# Redesigning a nanobody against sigma-24, mutation by mutation

Target, RNA polymerase subunit sigma-24 from Bacteria: MLDDKCLLRELKHGSEEALHQIYMEYKDNLLTIATAMLYDNAAAEDVLHDVFVSFAGSAGGLELRGSLRSYLTTSVVNRVRDRYRKKKHHLVELDEAHHVTSDSGDPERSAIFDEESRQLTDAMVQLPLEQRETIVLHLNGGMKFKEIARMQGIPTSTVQGRYRYGLGKLRKILKE

Starting nanobody, numbered straight along the chain like the target: EVQLVESGGGLVQAGGSLRLSCVASGIISIEDFGAWYRQPPGNERDWVATILVRVTMRADSVKGRFTVSRDNAKNTLYLQMNSLEPEDTATYYCWDIESEIWGQGTLVTVSS

Backbone model:
């Protein structure tokens, strides 16, 4: 198995096999992250697709300061944030604080997840987005708190607080 | 001071089973939450499985073969590994999600 630097070098030379290998290595983790943040399997798949299309188109000029995992994870997060910003503009236009559930997903797609993944996703919905993002990025994305802080534009101590408060809420929700 | 101690690693033939244990000691209890990671020789540490209260998640590569569980009374996190493959060879670490403390690891070697 080639390391990520070798795969990137081959991809810059146009290797379709290198792109496929990178996709296969990261797709499940990135999809898990997107799904945990969006609660919409179709939207999560669209985000994953868009991230890899953009990555393939820009690989020739790509300069990594960190890991490829961190780069791809950041790309997913940025697209998820864009989707939430567009939703927030729409919700502000609506008259009021009533929650609008975005559970417009196909029930058949929800049946694809195992039961434990659904229970976790349902609990994560109840967290503020910032806390949910921090937990998902740290646990599933493997990002250190300093990396998350840089991505979120806030102090590391605030990220740590979001993590602790979010875990506390998850414990309460999952215990009933 | 909290310490996490993994045990149960060893040499096993492909198709075999092992049960890893992670016992927490010290002031902090690792209740409800826990995670297992593994580091194959020469590679980065990879996520294996997580338990959050009653919910477990597992990497696709180990679904159907590995099961994470815990016994809060014994302050112990378990990883049951069945149908082991040579690709499962790694040092396995438990990790306390809240305190961010890592265990020292236990080596699992799966021979073909």
């Amino acid at each position: 198995m080639l390391d990520d630097k070798c795969l990137l070098r081959e991809l810059k030379h146009g290797s379709e096999e290198a792109l496929h290998q990178i996709y296969m290595e990261y797709k499940d983790n990135l999809l898990t992250i997107a799904t945990a943040m969006l609660y919409d399997n179709a939207a999560a798949e669209d985000v994953l697709h868009d991230v890899f299309v953009s990555f393939a188109g820009s690989a020739g000029g790509l300069e990594l300061r960190g890991s490829l995992r961190s780069y791809l994870t950041t790309s997913v997060v940025n697209r998820v944030r864009d989707r939430y910003r567009k939703k927030k503009h729409h919700l502000v236009e609506l008259d009021e604080a009533h929650h609008v559930t975005s559970d417009s997903g196909d029930p058949e797609r929800s049946a694809i997840f195992d039961e434990e993944s659904r229970q976790l996703t349902d609990a994560m919905v109840q967290l503020p987005l910032e806390q949910r993002e921090t937990i998902v990025l740290h646990l599933n994305g493997g990002m250190k708190f300093k990396e998350i802080a840089r991505m979120q534009g806030i102090p590391t101590s605030t990220v740590q607080g979001r993590y602790r408060y979010g875990l506390g809420k998850l414990r309460k929700i999952l215990k009933e | 001071e909290v310490q996490l101690v993994e045990s149960g690693g060893g040499l096993v033939q492909a198709g075999g089973s092992l049960r890893l244990s992670c016992v927490a000691s010290g002031i902090i209890s690792i209740e409800d939450f826990g995670a297992w990671y593994r580091q194959p020789p020469g590679n980065e540490r990879d996520w294996v499985a997580t338990i959050l209260v009653r919910v477990t998640m597992r990497a696709d590569s180990v679904k159907g073969r590995f099961t994470v569980s815990r016994d809060n009374a014994k302050n112990t996190l378990y990883l049951q590994m069945n149908s082991l493959e040579p690709e499962d060879t790694a040092t396995y670490y438990c990790w306390d999600i809240e305190s961010e403390i890592w265990g020292q690891g236990t080596l699992v070697t799966v021979s073909s």

Every structure and every binding effect described here comes from computation; none has been measured.

## CDR1 against the target's Arg171 helix

The first mutant is F33Y/L52Y. On the matter of this pair, predicted binding suffers badly, and the working design stays as it is. In that design, the binder's Phe33 in CDR1 lies against the target's Leu167 and Arg171, while Leu52 in CDR2 only grazes Leu120 and Leu174. Both mutations install tyrosine, which is bulkier than leucine and more polar than phenylalanine. The model can't place the mutant with confidence, so the contacts don't say which tyrosine does the harm.

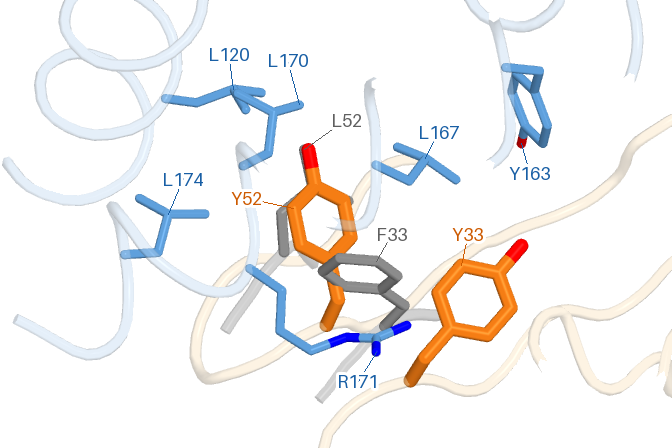
F33Y and L52Y near the target's Leu120, Leu167, Arg171 and Leu174, with the old side chains in gray, the new ones in orange and the target's residues in blue. Only one of the repeated predictions is pictured each time, with dashes for its possible hydrogen bonds; the discussion ignores those that don't recur across predictions.

Next comes E31Q/E98D. Note: this mutant is expected to leave the complex with the target about unchanged, so it is not carried forward. The binder's Glu31 reaches the target's Arg171 through a backbone hydrogen bond, which is no longer seen with Gln31. In CDR3, Glu98 forms a salt bridge with the same arginine, and the shorter Asp98 keeps it. That surviving charge pair may be why so little changes.

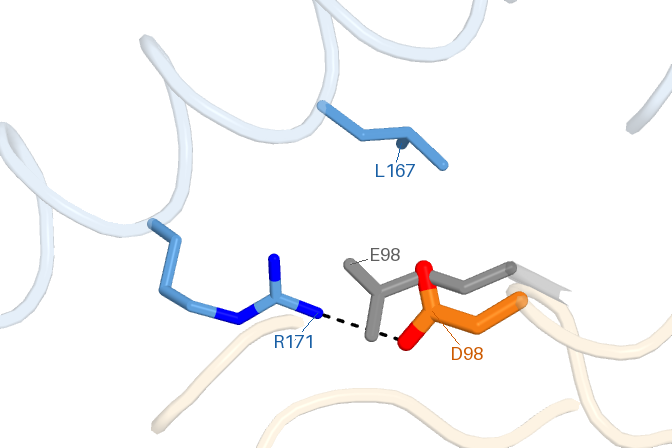
E98D in CDR3, beside the target's Leu167 and Arg171.

The following mutant, D32G/F33L, works on two neighbors in CDR1. For this variant, the predicted binding affinity roughly holds steady, and the working design stays. Asp32 starts with salt bridges to the target's Arg171 and Lys175; Gly32 has no side chain to make them and merely brushes Arg171. Leu33 finds no lasting contact where Phe33 had two. But the whole pose shifts: the binder's Tyr37 now hydrogen-bonds to the target's His138 and Tyr163, and Glu44 rests on Lys144. These new contacts may offset the losses.

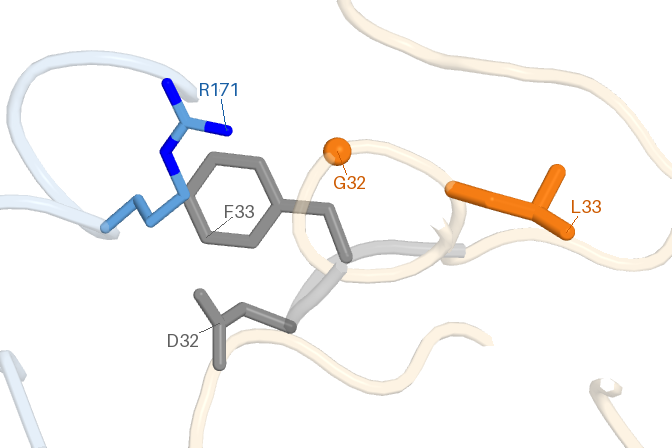
D32G and F33L near the target's Arg171, with the old binder laid onto the new pose.

## CDR2 and the tip of CDR3

L52A/E100D is worth a look, because it is predicted to barely move binding to the target. The working design is kept. Ala52 is smaller than leucine and touches only the target's Leu174, lightly. At the tip of CDR3, Glu100 hydrogen-bonds to His138 and lies against Phe145; Asp100, one carbon shorter, has only slight contact with either. The pose shifts again, with Phe33 gaining Leu170 and Val53 gaining Arg171, while Thr56 loses its hydrogen bond to the target's Glu116. Gains and losses seem to balance.

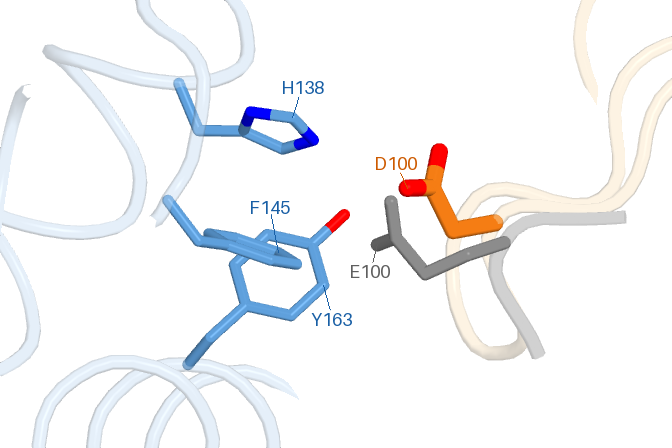
E100D at the tip of CDR3, near the target's His138, Phe145 and Tyr163.

The same two positions change again in L52D/E100R. On the matter of this pair, predicted binding drops sharply, and the working design stands. Asp52 puts a negative charge beside the target's leucines, and Arg100 replaces an acid with a base at a site that includes the target's Lys144 and Lys146. Either charge looks poorly suited to its surroundings, but the mutant has no reliable modelled pose, so the blame can't be divided.

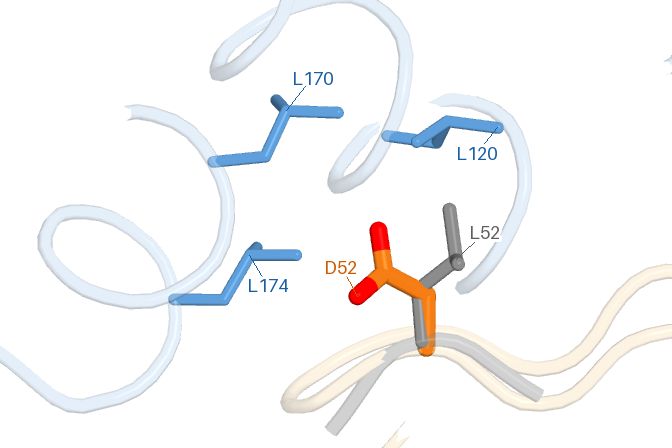
L52D near the target's Leu120, Leu170 and Leu174, with the variant laid onto the earlier design's pose.

V55I/E100D pairs the aspartate at 100 with a new CDR2 mutation. Note: this mutant is expected to strengthen the complex with the target, and it becomes the working design. Val55 sits against the target's Glu116, Gln119 and Leu120; Ile55 keeps all three and adds Leu174, plausibly because it has one more carbon to bury. Asp100 keeps the hydrogen bond to His138 and its contact with Phe145. Elsewhere, Glu98 gains Leu167 and Tyr37 loses its hydrogen bond to the backbone of Leu139. E100D was about neutral alongside L52A, which points toward V55I without proving it.

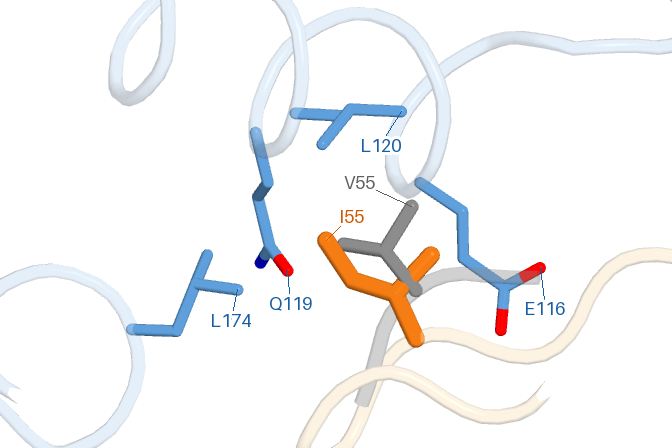
V55I in CDR2, beside the target's Glu116, Gln119, Leu120 and Leu174.

## The acidic side of CDR1

D32L/D100S removes an acid from each of two loops. For this variant, the predicted binding affinity declines steeply, and the working design is unchanged. Asp32 holds salt bridges to the target's Arg171 and Lys175, and Leu32 has no lasting contact at all. Ser100 likewise loses the hydrogen bond to His138 and the contact with Phe145. Losing negative charge beside basic residues may contribute, although D32G cost little in its own, shifted pose. The pair doesn't show which mutation matters more.

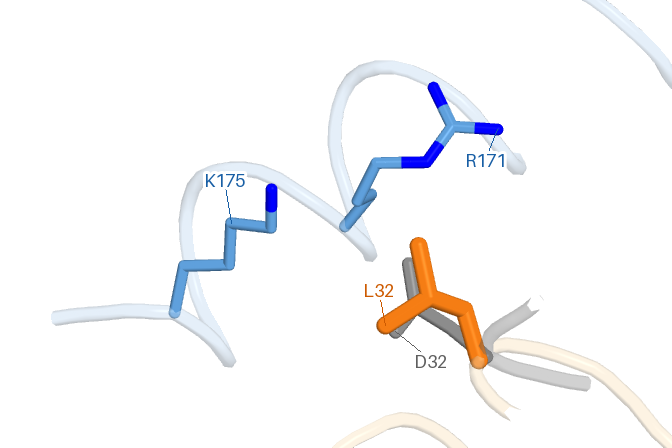
D32L in CDR1, near the target's Arg171 and Lys175.

I30D/G34M is worth a look, because it is predicted to improve binding to the target; it becomes the new working design. Ile30 has no steady contact with the target, whereas Asp30 forms salt bridges with Arg171 and Lys175, a natural match of opposite charges. Met34 touches nothing on the target, as Gly34 did before it. The pose shifts too: Asp32 gives up its salt bridge to Lys175, while Phe33 gains Gly168, Tyr37 gains a hydrogen bond to His138 and Glu44 gains Lys146. The new charge pairs are the likeliest reason, but G34M can't be ruled out as a contributor.

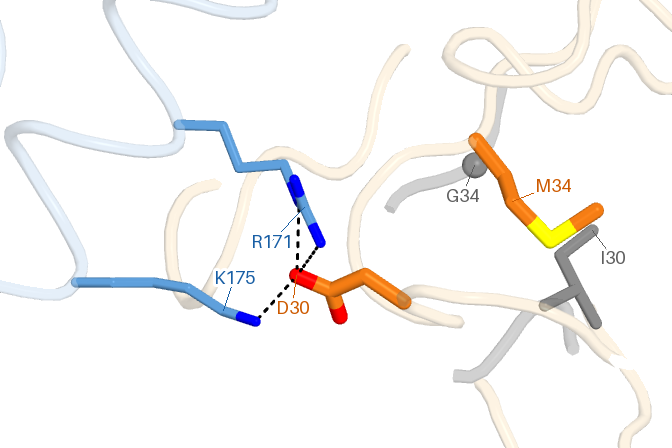
I30D and G34M in CDR1, near the target's Arg171 and Lys175, with the old binder laid onto the new pose.

## Phe33 and its partners

In the shifted pose, Phe33 lies against the target's Leu167, Gly168 and Arg171, and Asp100 now rests on Arg164. The mutant F33L/D100M changes both. On the matter of this pair, predicted binding is about unaffected, and the working design stays. Leu33 keeps Leu167 and Arg171 but not Gly168, and Met100 still covers Arg164. Nearby, Trp95 and Ile97 each lose a contact with Arg164. Most of the direct contacts survive, which fits the small effect.

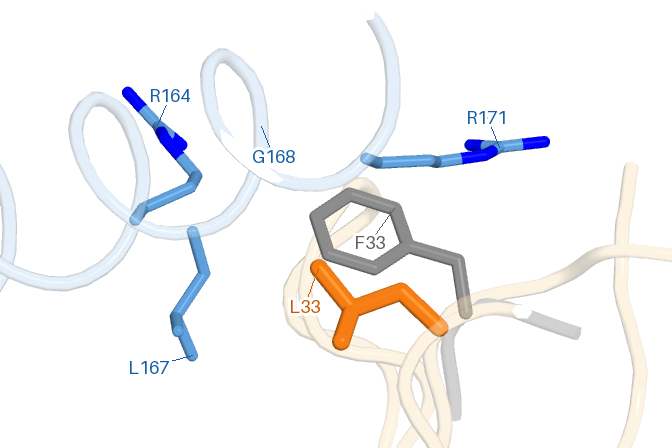
F33L in CDR1, near the target's Arg164, Leu167, Gly168 and Arg171.

F33I/S99Y tries a branched side chain at 33 and an aromatic one in CDR3. Note: it is expected to leave the complex with the target much as it was, and it is not carried forward. Ile33 keeps the target's Leu167 and Arg171, again without Gly168. Tyr99, for all its size, meets Arg164 as lightly as Ser99 did. Glu31 gains a salt bridge with Lys175, while Glu44 loses Lys146 and Val53 loses Leu174, a mixed exchange that may roughly cancel.

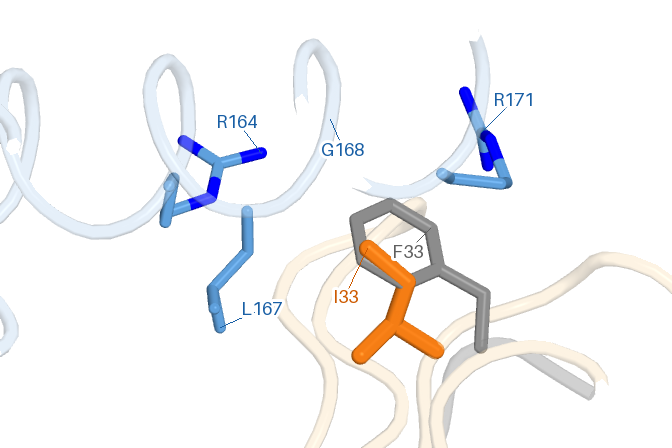
F33I in CDR1, near the target's Arg164, Leu167, Gly168 and Arg171.

F33S/I55L goes further, putting a small polar residue at 33. For this variant, the predicted binding affinity roughly holds steady, and the working design remains. Ser33 keeps only a light touch on the target's Arg171. Leu55 has the same size and greasiness as Ile55 and keeps the same neighbors: Glu116, Leu120 and Leu174. The contacts show a real loss at 33 but don't explain why it costs so little.

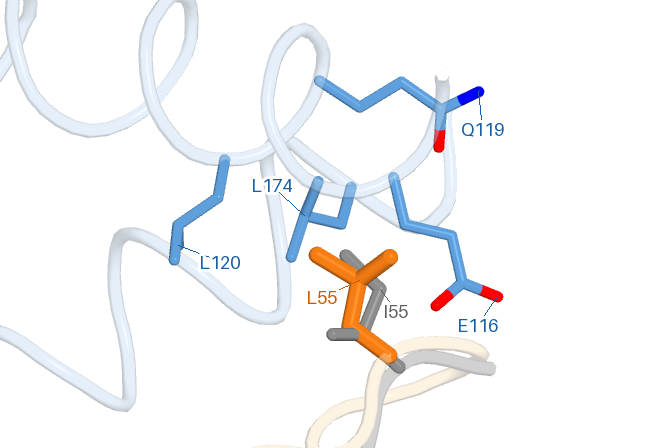
I55L in CDR2, near the target's Glu116, Gln119, Leu120 and Leu174.

## Aromatic and acidic anchors

I55F/E98W brings in two large aromatic side chains. It is worth a look, because it is predicted to impair binding to the target severely; the working design stays. Phe55 keeps all of Ile55's contacts and adds Gln119. Trp98 lies against the target's Leu167 and Arg171, but Glu98's salt bridge with Arg171 and its backbone hydrogen bond to Arg164 are gone. The pose shifts, and Met57 and Ile97 each lose a contact. The lost charge pair is a plausible cause, though Phe55's bulk may also play a part.

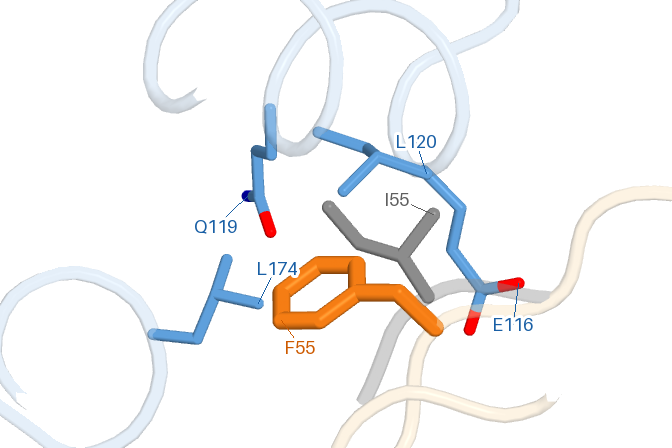
I55F in CDR2, near the target's Glu116, Gln119, Leu120 and Leu174, with the old binder laid onto the new pose.

The next mutant is D30E/W95I. On the matter of this pair, predicted binding suffers heavily, and the working design is kept. Glu30 has the same charge as Asp30 but a longer side chain, and it no longer meets the target's Arg171 or Lys175. Ile95 loses the contacts that Trp95 makes with Tyr163 and Arg164, perhaps because it is much smaller and not aromatic. The pose shifts as well, so the two losses can't be weighed separately.

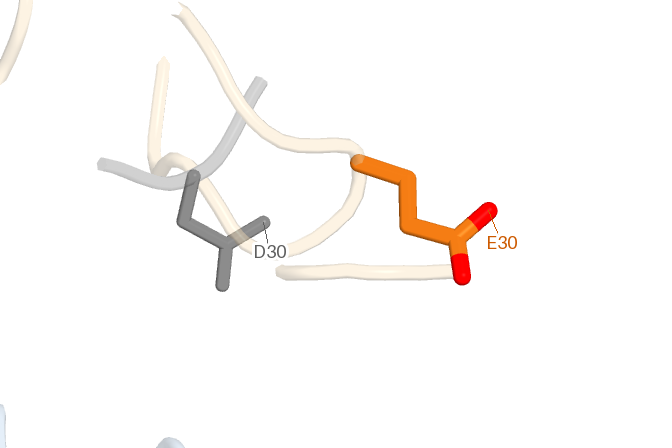
D30E in CDR1, with the old binder laid onto the new pose and no target residue close enough to be drawn.

F33Y/V53L returns tyrosine to position 33. Note: this mutant is expected to weaken the complex with the target, and the working design stays. Yet Tyr33 gains hydrogen bonds to the backbone of the target's Arg164 and Gly168 and keeps its contacts with Leu167 and Arg171. Leu53 touches the same residues as Val53: Arg171, Leu174 and Lys175. Ile97 does lose Arg164, but the contacts as a whole don't account for the decline.

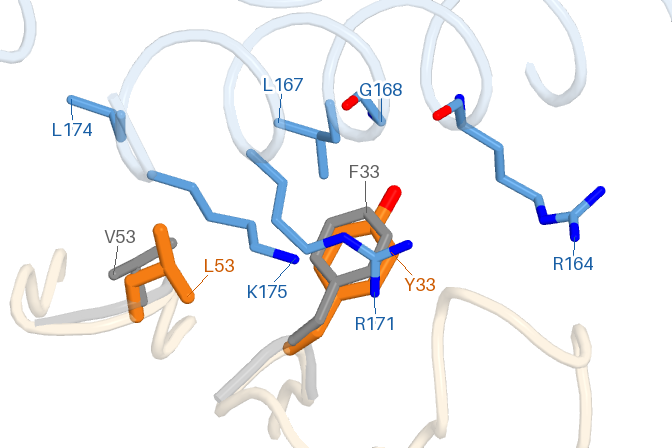
F33Y and V53L near the target's Arg164, Leu167, Gly168, Arg171, Leu174 and Lys175.

S29V/F33L changes two more CDR1 residues. For this variant, the predicted binding affinity stays about level, and the mutations are not adopted. Position 29 has no steady contact with the target as either serine or valine. Leu33 keeps Leu167 but loses Gly168 and Arg171. Glu98 gains contact with Arg171, while Glu44 loses Lys146, so a small gain may offset small losses.

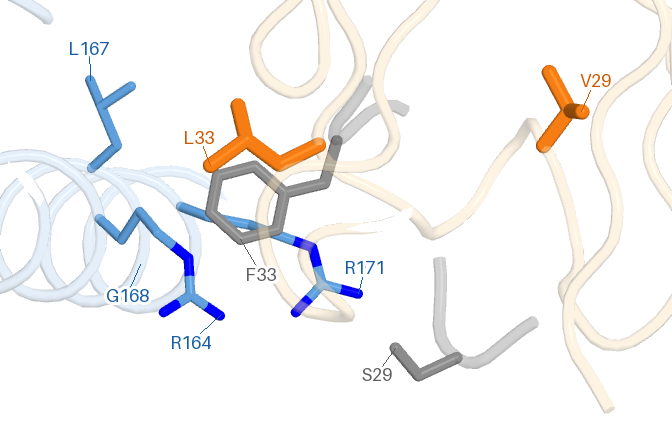
S29V and F33L near the target's Arg164, Leu167, Gly168 and Arg171.

The best design overall is therefore the one carrying V55I, E100D, I30D and G34M, predicted to bind far better than the starting nanobody.

Final nanobody: EVQLVESGGGLVQAGGSLRLSCVASGIISDEDFMAWYRQPPGNERDWVATILVRITMRADSVKGRFTVSRDNAKNTLYLQMNSLEPEDTATYYCWDIESDIWGQGTLVTVSS

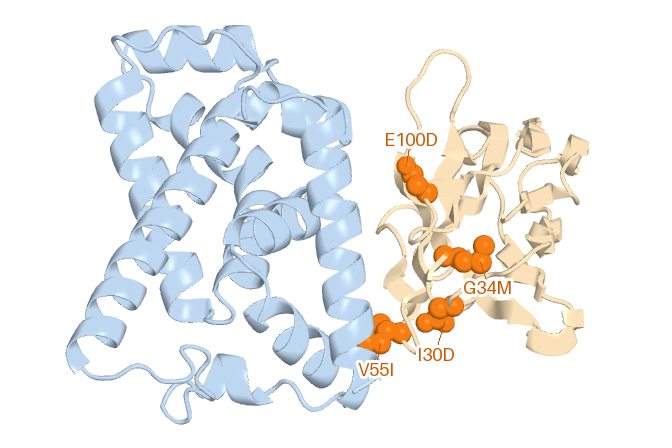
The whole final complex, with the target in pale blue, the binder in pale orange and the side chains that differ from the start as orange spheres.

## What this target wants from a binder

The predictions favor acids facing the target's basic residues. Asp30 pairs with Arg171 and Lys175, and the longer glutamate loses both in a mutant that fares far worse. Position 98 also wants an acid for Arg171: aspartate serves about as well as glutamate, while tryptophan appears in a failing pair. Glu44 and Asp46 pair with Lys146 and Lys144 in the final model, though neither was varied.

CDR2 wants compact, greasy side chains over Leu120 and Leu174. At 55, isoleucine looks best and leucine seems tolerated; phenylalanine is doubtful. At 52, leucine or alanine is safer than tyrosine or aspartate, each of which appears in a mutant predicted to be far worse.

Position 33 is forgiving: leucine, isoleucine and serine all come out about level in their pairs. Tyrosine is the one to avoid, since both mutants carrying it do worse, even though neither isolates it. Trp95, which covers Tyr163 and Arg164, is best kept. Position 100 accepts aspartate and, in the final pose, perhaps methionine; arginine and serine there remain suspect, because each was tried only beside another risky mutation.